Substitutions in an antibody Fv against an Actinomycetes N-acetyltransferase

The target is an N-acetyltransferase from Actinomycetes: MNVQKNDDRGSYDAVVDGQVVGMIVYHRPRGDHRITLTHTIVDPAYRGRGIAARLVRHALDDIREQHLTVTNYCTFVADYIADHPEYRQLIDHRFPGHATVPDRPPREHPDDDARAVPDRG

The starting Fv, numbered sequentially along its heavy (H:) and light (L:) chains, is: VH: EVQLVQSGAEVKKPGASVKVSCKASGYTFIFYTIHWVRQAPGQGLEWIGGIDIYEDKTKYRQKFQGRVTMTADTSTSTVYMELSSLRSEDTAVYYCARGSPGDFFTTGGKKMGVWGQGTLVTVSS VL: DVQVTQSPSSLSASVGDRVTITCRSSQSLEDEEGNQYLSWYLHKPGKAPQLLIYEGSDRASGVPDRFSGSGSGTDFTLTISSLQPEDFATYYCMQYYSSSGTFGQGTKVEIK

Here is the predicted structure of the unmutated complex.
């Protein structure tokens, strides 16, 4: 599996055998040094392979290297950060997003099926 | 290459139904929303609704609620829009368009960058 | 529903002219983070619409840089800095702030 960033679409893509099988969707709001993560999507045929977790780790590491902060609307990313607290410092203090750390126990084996939808009218 | 290919023109009588297909190719079908937009003769563009294929959820403009149904068949990468109780005012060219990945239920189609060729539906008595 | 209104409804221009089209929304299209929920489309008879601008000012892939979007909140502008022969078309703004998207009524740009 290879992770590629697609700036035109605004996504980090997981590619297996030339096929995009997972992605993290993002955009950069104007005027800020922050990136907004909205969705983590994995093809159901490729679930159970840790694709979503690898996507999130790659995206967060890339964001950290670019010295950006994160506005997070994706529940999978929130779950991942809850289990990997070294990434909490990336969350933007002014605009953290609407996804929060779940009040349920962390999953023993994270599932690649979570998808967040931004809350707006 | 990314393509949306629609079914051919339809002629219907008032009160009938029409079902237009939109076959997608060249991308991962379930990762993108599909929206339907129409243009009646002499009129502007009008968003009808859309479908989130990954979640299998739909959103319709209020004026079409109860008359429109959108479905997807992942085995054929095809979206369908069915409009019932047709009136002469429903005469239009109907377009499908690919939207943004997964961001559907709070917006009416953010980045419709790929469009089908259009399907003329004529409703005449 | 959020309504958007374009001005003018039509205009005549020559190749090389600077053209501006405005779009006014019945309510702010800005969220608490400053994102602007407005896009611009180009439409020619017999062809599918073409996305030009999204998020108020972001140019879609492959769109020439003579097209620019500006504005915020309730007032948005599409600018074509030097009109080309292929730019004679009808232009639409579209809000996607609400759960039901709304197009403006269109602005027809015709050759003088």

All structures and binding effects here are computed predictions, and experiments might show something different.

How would you describe the impact of H:G102→Y, in CDR-H3, on binding? Negative, most likely. The glycine backbone hydrogen-bonds to target H39 (target residues carry no prefix). Tyrosine rests against H39 instead, and the binder shifts, bringing H:F104 and H:F105 onto Y73. These new contacts apparently do not make up for losing glycine's bond or flexibility, so the starting design remains the parent.

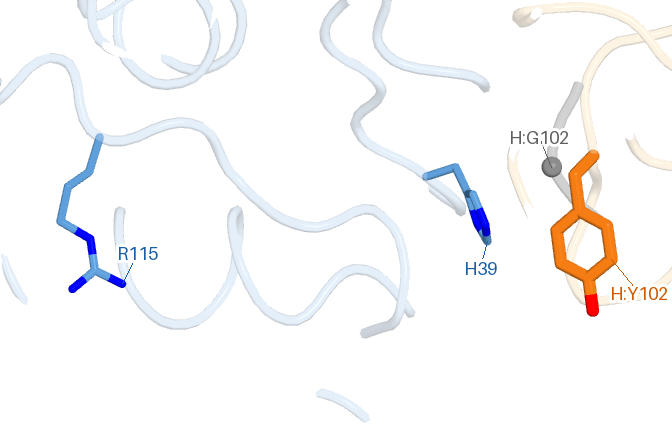
H:G102→Y is shown with the old residue in gray, the new one in orange, and target H39 and R115 in blue. These views use one predicted model apiece and draw its polar contacts as dashes; the description keeps to bonds found in a majority of the models.

Could H:T28→W, H:D103→H, L:E33→W and L:Y37→D together weaken the interaction with the target? Yes, they are predicted to weaken it greatly. In the parent, H:T28 hydrogen-bonds to the V20 backbone, L:E33 to Y73 and L:Y37 to R120, while H:D103 lies against H39. The mutant cannot be placed reliably, so its contacts are unknown. Disturbing several polar contacts at once is a plausible cause, but no single substitution can be blamed.

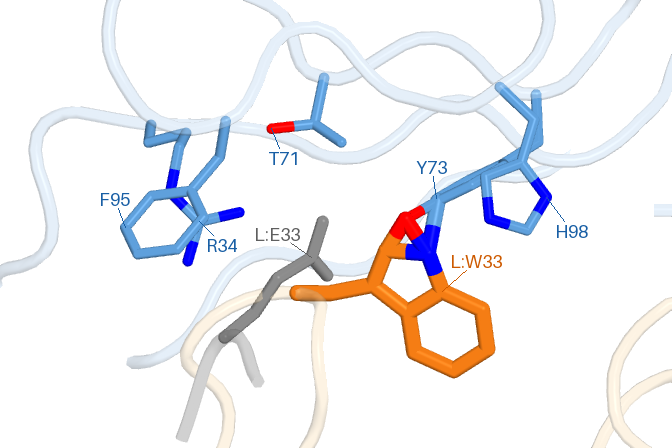
L:E33→W is shown with target R34, T71, Y73, F95 and H98.

How would you characterise the impact of H:Y54→I, in CDR-H2, on the bound state? The modelled bound state is destabilised. Tyrosine leans on I41 and hydrogen-bonds to both R47 and the V42 backbone. Isoleucine keeps none of these contacts and meets P118 in a shifted pose, suggesting that hydrophobic bulk alone is not enough here.

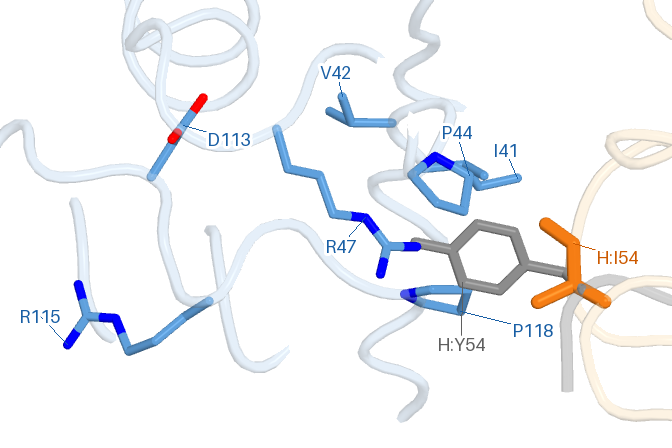
H:Y54→I is shown with target residues including I41, V42, R47 and P118.

Does H:Y54→K impair binding to the target? Yes, predicted binding is impaired. Lysine keeps the contact with I41 but makes neither hydrogen bond. The binder moves, so that L:S61 reaches D8 and H:I30 leaves D43. Both replacements at this position point to the value of tyrosine's combination of a ring and a hydroxyl.

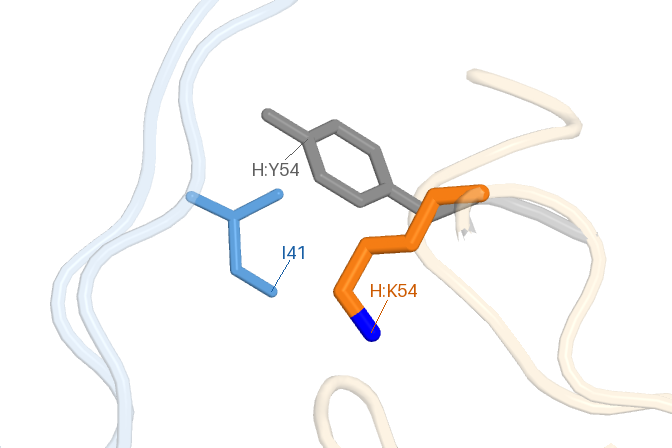
H:Y54→K is shown beside target I41, with the parent laid onto the mutant's pose.

Rank H:M112→I against the parent: which binds the target more strongly? The mutant is predicted to be stronger, and it becomes the parent. Neither methionine nor isoleucine at this CDR-H3 position touches the target consistently, so contacts do not explain the gain. An effect on the loop's shape is one possibility.

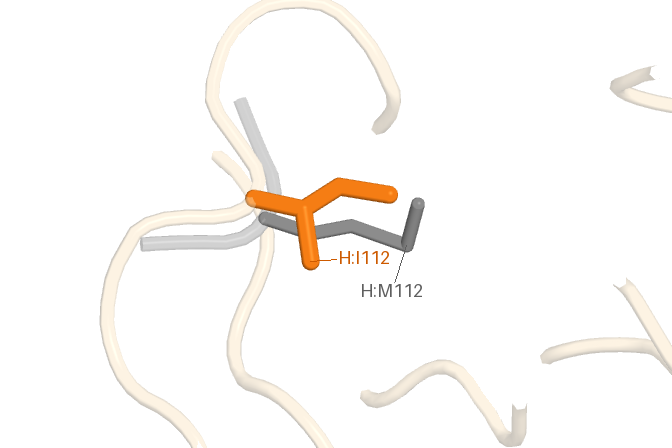
H:M112→I is shown, with no target residue near enough to draw.

How would you describe the impact of H:Y32→F and L:E32→I, in CDR-H1 and CDR-L1, on binding? Positive, according to the prediction, and both are carried forward. H:F32 loses tyrosine's hydrogen bond to R9 but still lies against R9 and M23. L:I32 gives up glutamate's hydrogen bond to H98 and only grazes F95. Neither bond seems essential, perhaps because burying polar groups has a cost, but the contacts do not reveal which substitution helps.

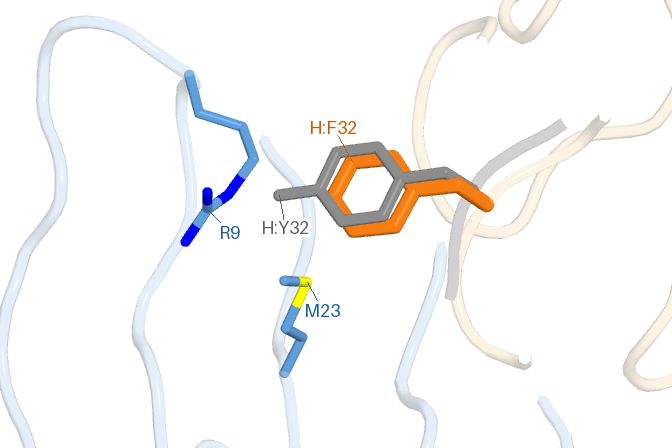
H:Y32→F is shown with target R9 and M23.

Could H:T107→I and L:S99→T, in CDR-H3 and CDR-L3, weaken the interaction? Unlikely; it is expected to stay similar, and the parent is kept. H:T107 brushes H39, whereas isoleucine finds no lasting partner in the shifted pose. L:S99 has no regular contact, and threonine only skims D111 and D112. Little is gained or lost at either site.

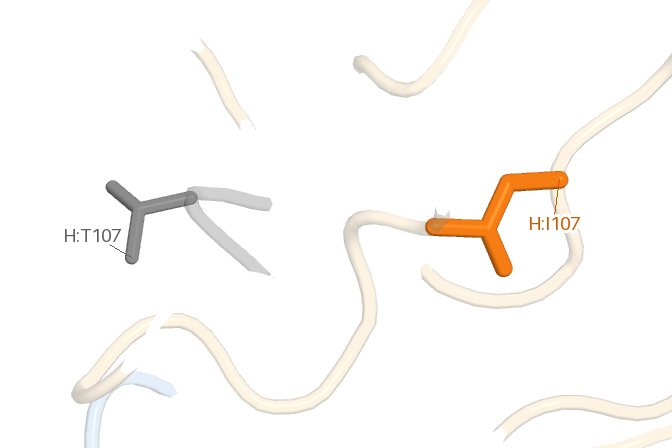
H:T107→I is shown with the parent laid onto the mutant's pose and no target residue near enough to draw.

How would you characterise the impact of H:F105→Y, in CDR-H3, on the bound state? It is predicted to be destabilised. Phenylalanine has no persistent contact, while tyrosine reaches H39 and V117. However, the binder also shifts, bringing H:R98 close to target R9. Repulsion between these positive charges may outweigh the added packing.

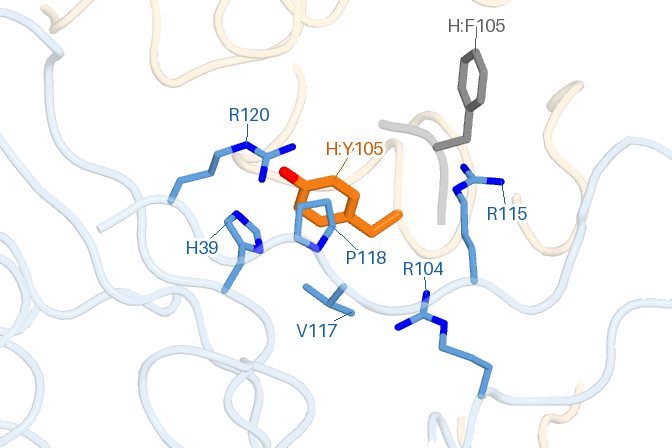
H:F105→Y is shown with target residues including H39, R115, V117 and P118.

Do H:P101→Y and L:Y97→S impair binding? Yes, computed binding is impaired. In CDR-H3, the proline sits against R9, M23 and V25. Tyrosine instead meets M23, H39 and I41, and H:F32 loses its own contact with M23. In CDR-L3, neither L:Y97 nor serine engages the target steadily. Disrupted packing around the proline is a reasonable explanation, though the pair does not isolate it.

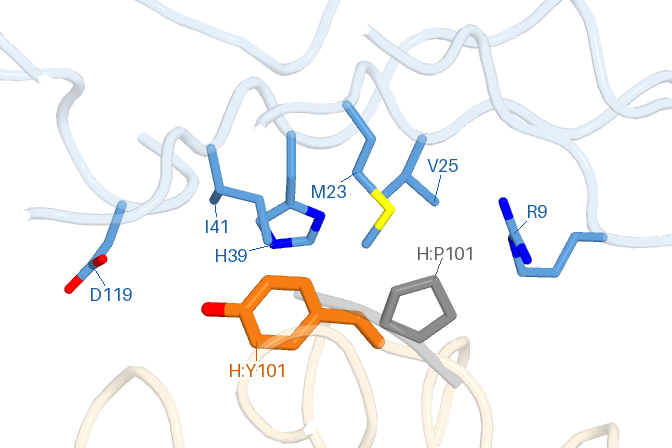
H:P101→Y is shown with target residues including R9, M23, V25, H39 and I41.

Rank the mutant carrying H:F105→Y, H:T107→I, H:K110→L and L:Y96→F against the parent: which binds more strongly? The mutant appears stronger in the prediction, and all four substitutions enter the parent. Where threonine only brushed H39, H:I107 nestles among H27, T36, T38, Y73 and P118, whose rings and methyl groups suit a branched hydrophobic side chain. H:Y105 gains contact with V117. H:L110 drops lysine's faint contact with H27, which now hydrogen-bonds to L:E55, while H:P101 leaves M23. Neither L:Y96 nor L:F96 has a steady target partner.

Earlier, H:F105→Y is unfavourable alone and H:T107→I is neutral alongside L:S99→T. Their effects therefore seem to depend on the surrounding residues, and the credit belongs to the combination.

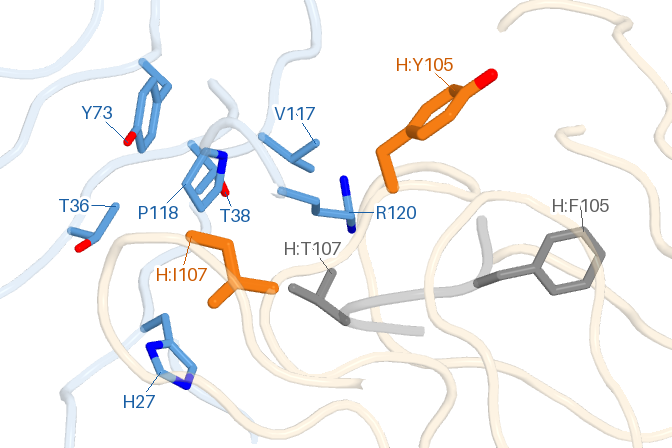
H:T107→I and H:F105→Y are shown with target H27, T36, T38, Y73, V117, P118 and R120.

How would you describe the impact of H:P101→I on binding? The predicted impact is negative. Proline's contacts with R9 and V25 give way to isoleucine's with H39 and I41. The pose changes, and although the light chain gains contacts, H:D103 loses H39 and the H:G102 backbone loses its hydrogen bond to R115. Both larger replacements of this proline drift toward H39 and I41, suggesting that its compact, rigid ring holds CDR-H3 in register.

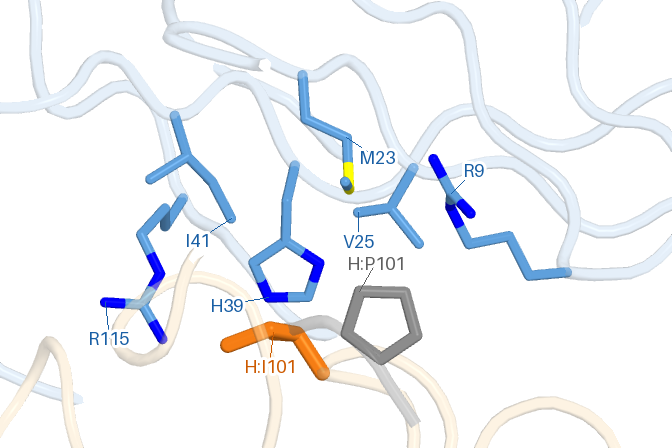
H:P101→I is shown with target R9, M23, V25, H39, I41 and R115.

Could H:I107→S, L:E33→H, L:F96→Y and L:Y97→K weaken the interaction? Yes, a large weakening is expected. Serine abandons isoleucine's cluster of contacts, retaining only a light touch on H27. In this parent, L:Y97 lies against R120 and hydrogen-bonds with it, all of which lysine loses. L:H33 hydrogen-bonds to R34 and Y73 and packs more widely than glutamate, but lacks its salt bridge to R34. The restored L:Y96, like phenylalanine, makes no regular contact.

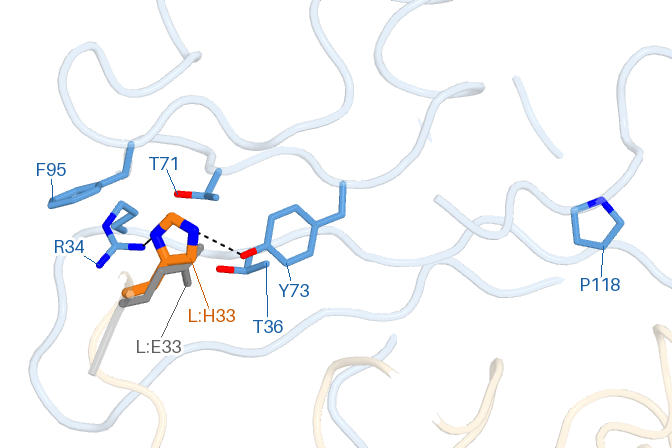
L:E33→H is shown with target residues including R34, T71, Y73 and F95.

How would you characterise the impact of just H:I107→S and L:Y97→K on the bound state? It is destabilised in the model. Again the isoleucine's packing and the tyrosine's hold on R120 disappear. The binder shifts, breaking the H:D52 salt bridge to R115 and the hydrogen bonds of H:G102 and H:D103. The predicted loss is smaller than in the previous mutant, implying that L:E33→H, L:F96→Y or both add harm there.

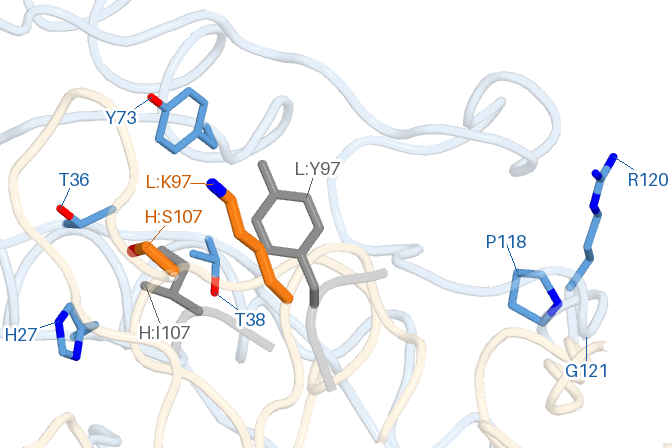
H:I107→S and L:Y97→K are shown with target H27, T36, T38, Y73, P118, R120 and G121.

Do H:D103→N and L:E33→D impair binding? Yes, modelled binding is impaired. H:N103 keeps a hydrogen bond to H39 but no longer packs against it. L:D33 still engages Y73 and F95 but forms no salt bridge to R34, perhaps because it is a carbon shorter. In the altered pose, H:D52 and H:G102 also lose R115. Even conservative substitutions can rearrange this interface, though their separate effects are unknown.

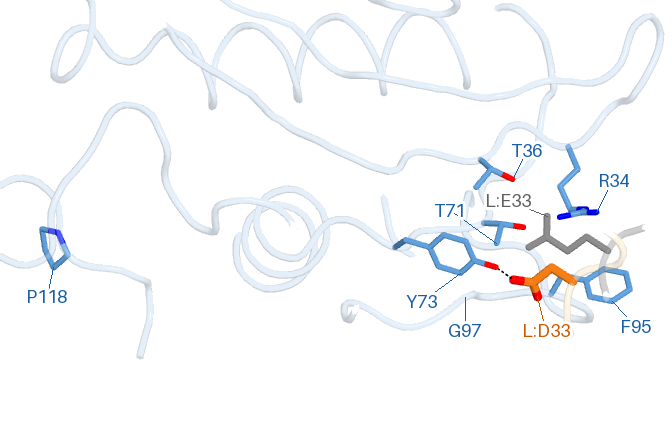
L:E33→D is shown with target residues including R34, Y73 and F95.

Rank the mutant carrying H:F31→E, L:D31→Y, L:E33→D and L:N35→I against the parent: which binds more strongly? The parent does, by a wide predicted margin. In CDR-H1, H:F31 covers V20, V21, G22, M23, I41, V42 and D43. In CDR-L1, L:D31 rests on R120, L:E33 pairs with R34, and L:N35 skims H27 and P29. No dependable pose emerges for the mutant. Glutamate probably suits the largely nonpolar patch beside acidic D43 poorly, but the light-chain substitutions may contribute too.

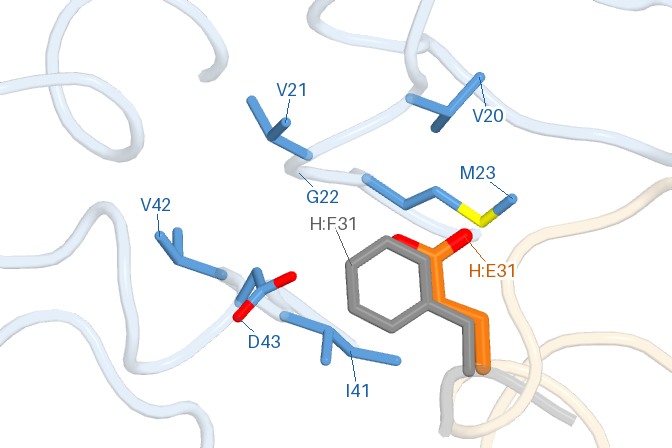
H:F31→E is shown with target V20 to M23 and I41 to D43, with the mutant laid onto the parent's pose.

The best design carries H:Y32→F, H:F105→Y, H:T107→I, H:K110→L, H:M112→I, L:E32→I and L:Y96→F. It has a confidently modelled interface and is predicted to bind far better than the start: VH: EVQLVQSGAEVKKPGASVKVSCKASGYTFIFFTIHWVRQAPGQGLEWIGGIDIYEDKTKYRQKFQGRVTMTADTSTSTVYMELSSLRSEDTAVYYCARGSPGDFYTIGGLKIGVWGQGTLVTVSS VL: DVQVTQSPSSLSASVGDRVTITCRSSQSLEDIEGNQYLSWYLHKPGKAPQLLIYEGSDRASGVPDRFSGSGSGTDFTLTISSLQPEDFATYYCMQFYSSSGTFGQGTKVEIK

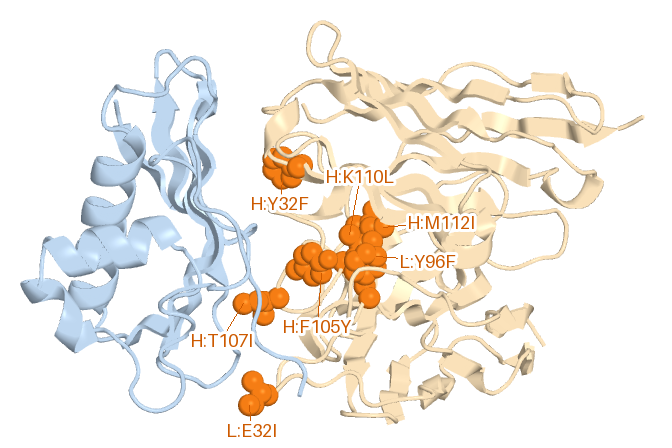
The final complex is shown with the target in pale blue, the binder in pale orange and the substituted side chains as orange spheres.

Against this target, the predictions favour nonpolar side chains on the exposed strands: an aromatic H:F31 across V20 to M23 and I41 to D43, H:F32 beside R9 and M23, and a branched H:I107 among H27, T36, T38 and Y73. That isoleucine and H:Y105 are favoured as part of a set with H:L110 and L:F96. H:Y54 seems to need both ring and hydroxyl, while CDR-H3 fares best with compact H:P101, flexible H:G102 and, away from the target, H:I112.

Around this packing, the predictions favour acidic side chains facing the target's arginines, with H:D52 at R115, L:E33 at R34 and L:D58 at R30. Hydrogen bonds link H:T28 to the V20 backbone, H:D103 to H39, L:E55 to H27, and both L:Y37 and L:Y97 to R120, although none of these positions is tested alone. The predictions argue against enlarging H:P101 or H:G102 and, less directly, against shrinking H:I107, shortening L:E33, putting charges in place of contacting aromatic rings, or bringing positive charge near target R9.